Substitutions in a minibinder against a Bacillota eL8/eL30/eS12/Gadd45 domain protein

The target was a ribosomal protein eL8/eL30/eS12/Gadd45 domain-containing protein from Bacillota.

Target sequence: MGLARKAGRLKVGAAACRQALARGEARLVVLACDGSDRTQRTFQELAARAGVPVLCPAGKKQLGHRLGCDEVAVTVITDPSLARAVRQTAPGAGASKTRG

Starting binder sequence: SSEEPTILGVEAVKDEDGNTYLAIAFRLGNDVYKAALEYNKDGFRFVSIEPVEGAKNEEEAKKFLDKIAKDPEALADAILAPLA

Here is the predicted structure of the unmutated complex.
């Protein structure tokens, strides 16, 4: 059960993911493609409000298997370890156009 | 080389116009790169890469980013692998 021990890097499940998005901790939302329409709409809206991209890769079983769980409908990347490396902006987010 | 790239982390980034990007840091061999994937209704699109440490494999790094940007399952697999 590595997911609970990796809680500083990843949140799993609707309640934990909502909290992460509301608290500004979310970096990426990963939604199962076969989750309920309500879950899909809820997290698309929450992610949009928070300015966080959404990735819909595969179904709940595949996502769960990746995370050491049976099924996972939604998970959120919260790991801040990248922030220092990524804030340097040569990518399109900051300076990709060059002259700004 | 034969080593798979390892995603070190991701960040959500907005520009001044409100466009959202997924910023990715990853290792390929002994090199570290950071890159941006543009995010919109159609998904992700690779738009830029910059070496952070080393730069010997930049062309291979671009191929990796282009592939995972076009394949949501591959992108998720790559991002989640080091966290699982």
């Amino acid at each position: 059960m590595g997911l609970a021990r990796k809680a500083g890097r990843l949140k799993v499940g609707a309640a934990a993911c909502r909290q992460a998005l509301a608290r500004g901790e979310a970096r990426l939302v990963v939604l199962a493609c076969d989750g309920s329409d309500r879950t899909q709409r809820t997290f698309q809206e929450l992610a949009a409000r928070a300015g966080v991209p959404v990735l819909c890769p595969a179904g709940k079983k595949q996502l769960g298997h990746r995370l050491g769980c049976d099924e996972v409908a939604v998970t959120v990347i919260t790991d801040p370890s990248l922030a220092r490396a990524v804030r340097q902006t040569a990518p399109g987010a900051g300076a990709s156009k060059t002259r700004g | 080389s034969s080593e798979e790239p390892t995603i070190l982390g991701v960040e959500a980034v907005k520009d001044e116009d409100g466009n959202t990007y997924l910023a990715i840091a990853f290792r390929l061999g002994n090199d570290v790169y950071k890159a941006a994937l543009e995010y919109n209704k159609d998904g992700f699109r690779f738009v830029s890469i910059e070496p952070v440490e080393g730069a010997k494999n930049e062309e291979e790094a671009k191929k990796f980013l282009d592939k995972i940007a076009k394949d949501p399952e591959a992108l998720a697999d790559a991002i989640l692998a080091p966290l699982a």

All structures and binding outcomes here were computed predictions, not laboratory measurements.

Trial 1, Y to N at position 39, was predicted to bind more loosely than the starting design, which remained the incumbent. On binder strand 3, Y39 had rested against target P53 and V54 and hydrogen-bonded to the V54 backbone. N39 made no lasting contact, so in this background the smaller side chain apparently could not replace the ring.

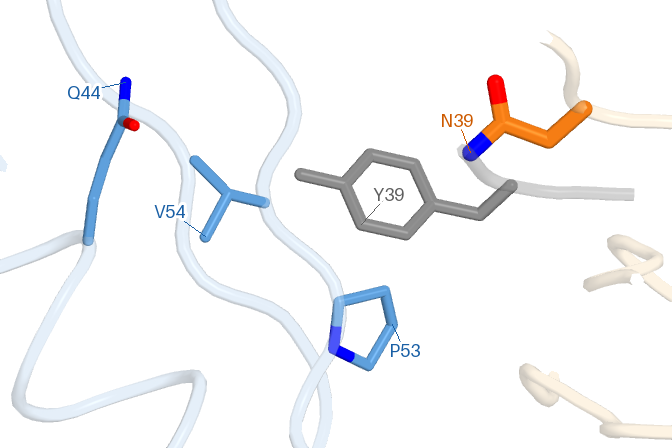
Y to N at position 39, with the old side chain gray, the new one orange, and target Q44, P53 and V54 blue. Dashes in these pictures mark polar contacts in a single prediction; a bond that most other predictions lack is treated as absent in the text.

In trial 2, the variant with A to L at position 25 was predicted to bind far worse. On binder strand 2, A25 had only grazed target A85 and V86. The variant could not be placed reliably on the target, perhaps because there was little room for more than a methyl group.

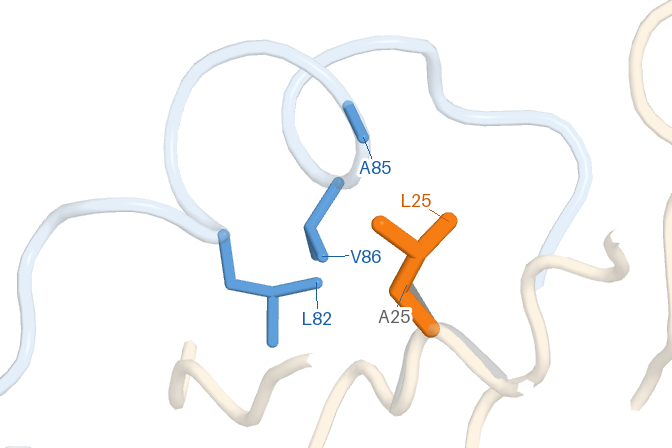
A to L at position 25, overlaid on the earlier pose, with target L82, A85 and V86.

In trial 3, L to I at position 8 with A to K at position 36 greatly reduced predicted affinity. Binder L8 had made no stable contact, while A36 had lain against target P91. No dependable complex emerged. A long, charged lysine may have suited that nonpolar contact poorly, but it was not tested alone.

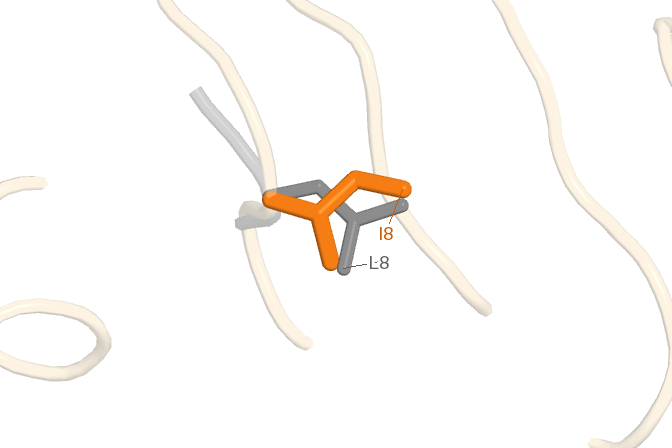
L to I at position 8, overlaid on the earlier pose, with no target residue close enough to draw.

The trial 4 binder, bearing E to D at position 11, A to S at position 12, T to V at position 20 and P to A at position 82, outperformed the incumbent in predicted binding and replaced it. The pose shifted. Binder D11 kept the salt bridge to target R27 and added one to R87, while binder S12 lay against target R27 and P53. Binder V20 covered target G51, V52 and P53, where threonine had met only P53, plausibly because a fully nonpolar side chain suited this patch. Binder A82 remained marginal, but V10 gained backbone hydrogen bonds to target L82 and A83. No single substitution could be credited.

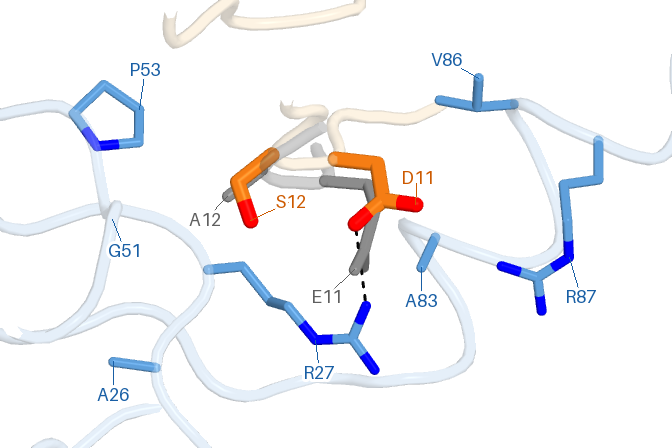
E to D at position 11 and A to S at position 12, with target residues including R27, P53, A83, V86 and R87.

Trial 5 combined A to I at position 25, F to V at position 44, P to E at position 72 and A to K at position 82, and the predicted outcome was much looser binding. No reliable pose was found. Binder A25 had sat against target V86, and binder F44 across target P53, V54 and L55, while the other two positions made only glancing contact. Crowding at 25 and loss of the ring at 44 were both plausible causes.

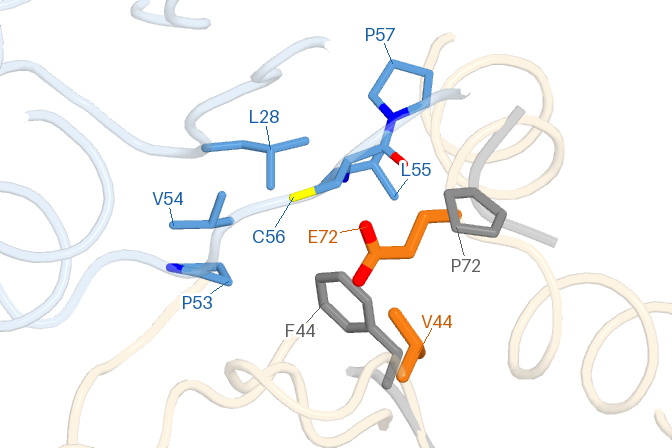
F to V at position 44 and P to E at position 72, overlaid on the earlier pose, with target L28 and P53 through P57.

Trial 6, Y to S at position 39 with A to W at position 76, was predicted to be far looser than the incumbent. Binder Y39 had contacted target P53 and V54, and binder A76, on helix 2, had contacted target L55 and P57. The variant's placement was uncertain. Serine may have given up useful contact, or tryptophan may have been too bulky.

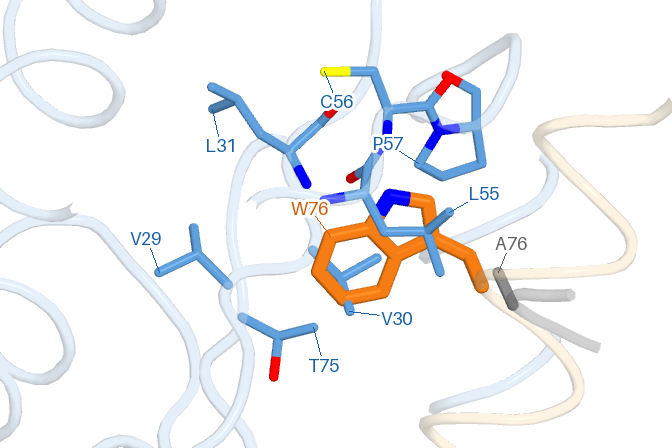
A to W at position 76, overlaid on the earlier pose, with target residues including V30, L55 and P57.

In trial 7, the variant with L to I at position 8 was predicted to bind about the same and was not kept. Both side chains brushed target L82 and A85, and isoleucine also brushed T89. This tolerance pointed to the lysine as the likelier problem in trial 3, although the background had since changed.

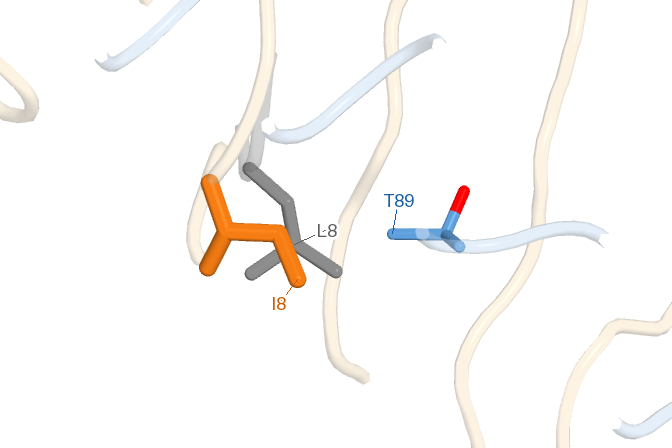
L to I at position 8, with target T89.

In trial 8, V to A at position 13 with Y to N at position 39 enhanced predicted affinity, and both were carried forward. Binder position 13 had no stable contact before or after. Binder Y39 had lain against target P53 and V54, by now without its hydrogen bond, whereas N39 touched P53 and bonded to the V54 backbone. The same substitution had hurt in trial 1. The pose adopted in trial 4 may have brought the short amide within reach, though an indirect effect of position 13 could not be excluded.

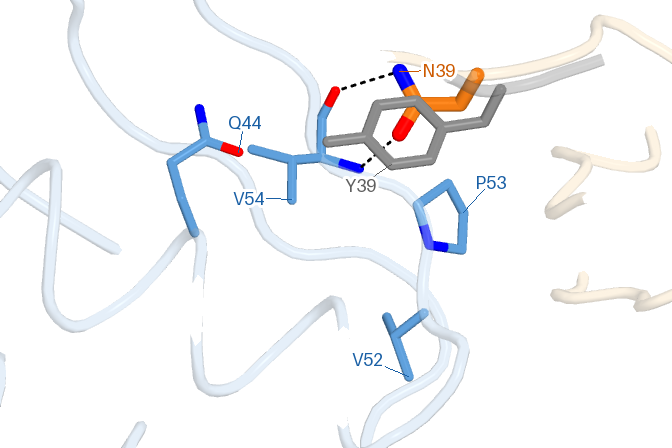
Y to N at position 39, with target Q44, V52, P53 and V54.

The trial 9 binder, bearing A to V at position 25, A to S at position 36, E to L at position 50 and E to T at position 73, fell far below the incumbent in predicted binding. Binder V25 pressed on target V86, which alanine had only grazed, while binder S36 and L50 made faint contacts. Binder T73 hydrogen-bonded to the backbone of target P57 instead of A58 and gave up contact with Q62. Binder L83 lost its hydrogen bond to target R9. These changes did not clearly explain so large a drop, though enlarging position 25 was again a suspect.

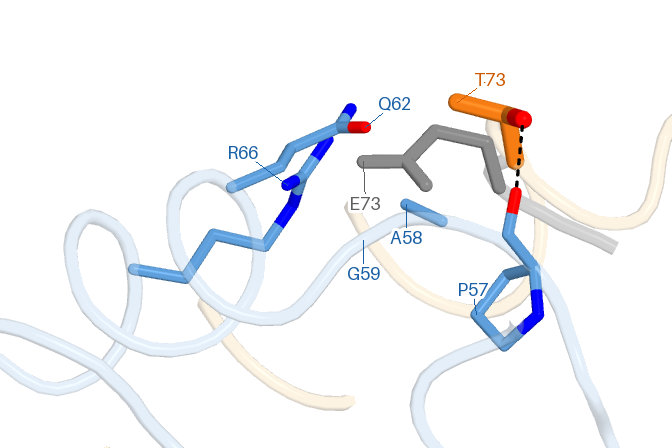
E to T at position 73, with target P57, A58, G59, Q62 and R66.

Trial 10 made K to I at position 34, and predicted binding was on par with the incumbent, which stayed. On binder strand 3, lysine had skimmed target V86, G94 and A95, whereas isoleucine settled against V86 and A90. The added nonpolar contact brought no evident benefit.

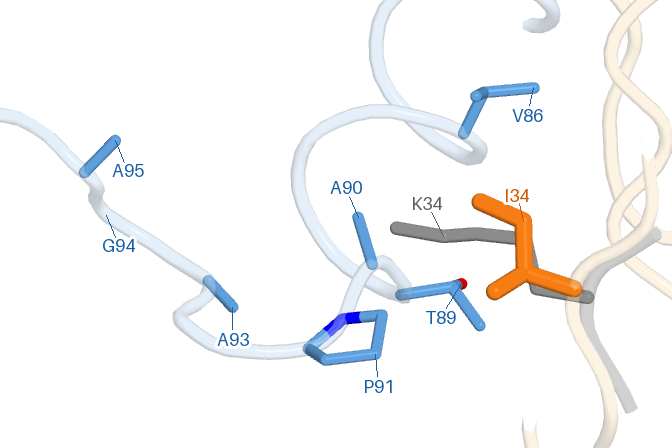
K to I at position 34, with target residues including V86, A90, G94 and A95.

Trial 11, Y to W at position 21 with A to P at position 82, was predicted to be looser than the incumbent. Either ring at binder position 21 scarcely reached target P53. Binder P82 lost alanine's light contact with target R9, binder L83 lost its hydrogen bond to that arginine, and binder L80 came off target R66. Proline may have disturbed the end of helix 2, but its effect was not isolated.

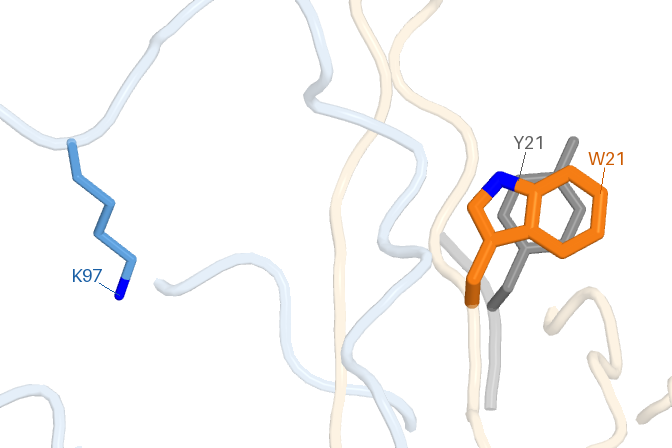
Y to W at position 21, with target K97.

In trial 12, the variant with F to W at position 44, E to L at position 50, L to P at position 75 and D to G at position 77 was predicted to bind far worse. It had no trustworthy pose. Binder E50 had lacked stable contact, but F44 and L75 had both met target L55, and binder D77 had formed a salt bridge with target R66. Proline and glycine tend to destabilize helices, so helix 2 may have lost shape as well as contacts.

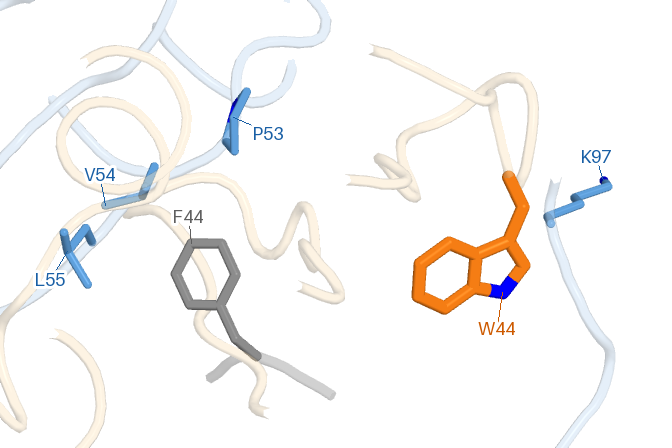
F to W at position 44, overlaid on the earlier pose, with target P53, V54, L55 and K97.

In trial 13, V to L at position 10, A to T at position 36, S to G at position 48 and E to A at position 50 were together neutral for predicted affinity and were not kept. Binder L10 lay firmly against target I77 and L82, which valine had grazed, and made backbone hydrogen bonds to L82 and A83. Binder A50 met target P91, while positions 36 and 48 stayed out of contact. Losses elsewhere, including binder L22 against target L28, may have offset the gains.

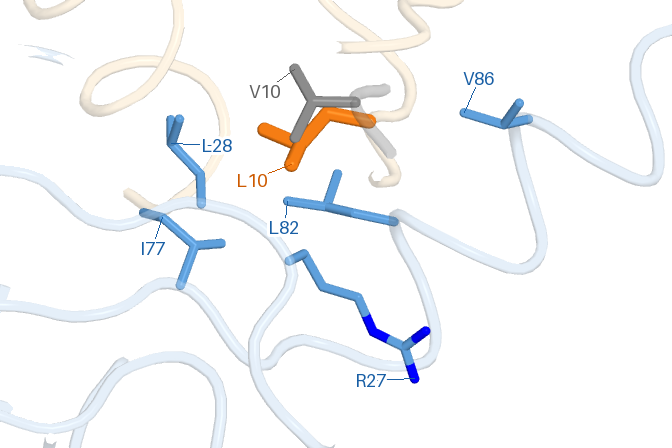
V to L at position 10, with target R27, L28, I77, L82 and V86.

The trial 14 binder, bearing A to L at position 76, outperformed the incumbent in predicted binding and took its place. Alanine had contacted target L55 and P57, whereas leucine reached V30, P57 and R66. It probably filled nonpolar space that a methyl group left open and that the tryptophan of trial 6 may have overfilled. Binder V10 also regained a backbone hydrogen bond to target L82, although binder L22 and I79 left target L28.

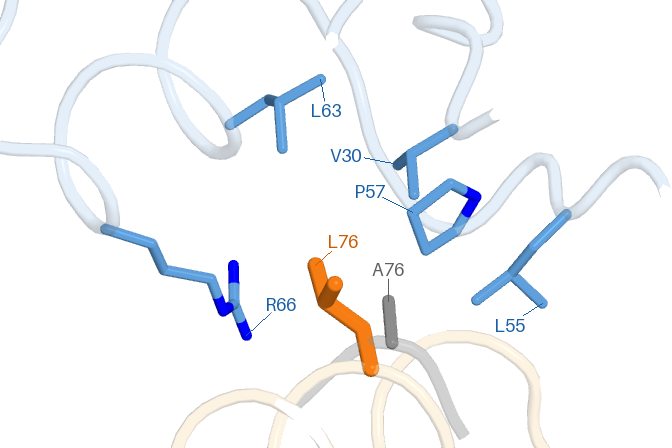
A to L at position 76, with target V30, L55, P57, L63 and R66.

Trial 15 combined G to M at position 9, D to E at position 11, V to F at position 20 and F to W at position 44, and the predicted outcome was much looser binding. In a shifted pose, binder M9 had no stable contact and E11 lacked the salt bridge to target R27. Binder F20 kept valine's contacts, but W44 only grazed target L55, where phenylalanine had spanned P53 through L55. Glutamate had formed that salt bridge in the starting design, so its length alone was an unlikely explanation.

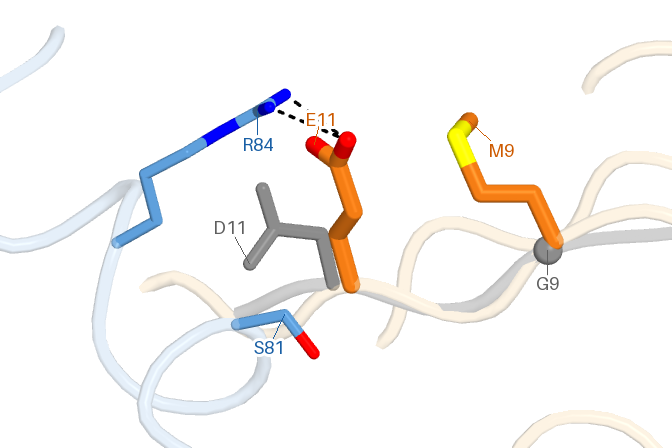
D to E at position 11 and G to M at position 9, with the old binder overlaid on the new pose beside target S81 and R84.

In trial 16, the variant with A to I at position 23 and V to E at position 32 was predicted to bind about the same, and the incumbent stayed. Binder I23 made fuller contact with target V86 than alanine had, while position 32 still only skimmed target T89. As in trial 10, more bulk against target V86 gave no clear advantage.

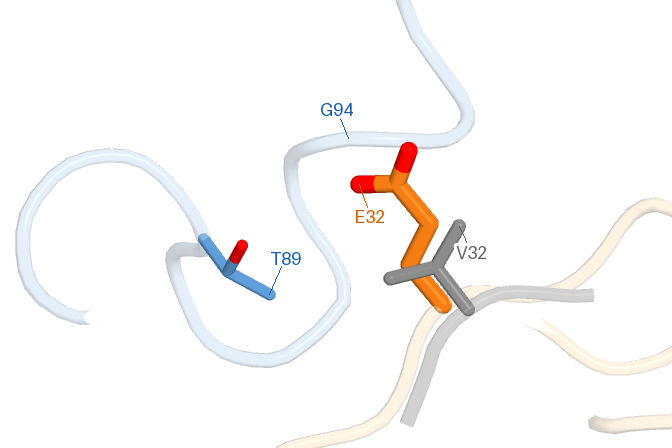
V to E at position 32, with target T89 and G94.

The best design overall came from trial 14 and carried the substitutions of trials 4, 8 and 14. It was predicted to bind far better than the start, with a confidently modelled interface.

Final binder sequence: SSEEPTILGVDSAKDEDGNVYLAIAFRLGNDVYKAALENNKDGFRFVSIEPVEGAKNEEEAKKFLDKIAKDPEALLDAILAALA

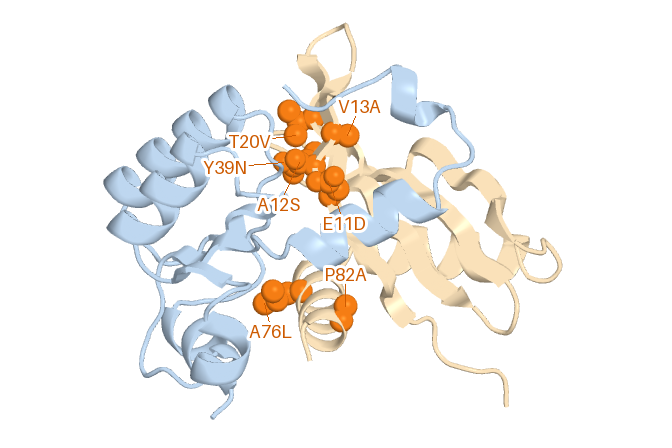
The final complex, with the target pale blue, the binder pale orange and side chains that differ from the start as orange spheres.

The predictions favored nonpolar cover of the target's G51 to P57 stretch by binder V20, L22, F44, P72, L75 and L76, with leucine at 76 the only gain traced to a single substitution. In the later pose, binder N39 added a hydrogen bond to the target V54 backbone. The favored design also set acidic side chains against target arginines, binder D11 at R27 and binder E73 and D77 at R66. Backbone hydrogen bonds tied binder V10 to target L82 and A83, and binder L83 to target R9.

The predictions also favored keeping alanine at binder position 25, since every larger residue tried there accompanied a large loss. With less certainty, because the substitutions came in groups, they argued against replacing binder F44, against lysine at 36 or tryptophan at 76, and against adding proline or glycine to helix 2.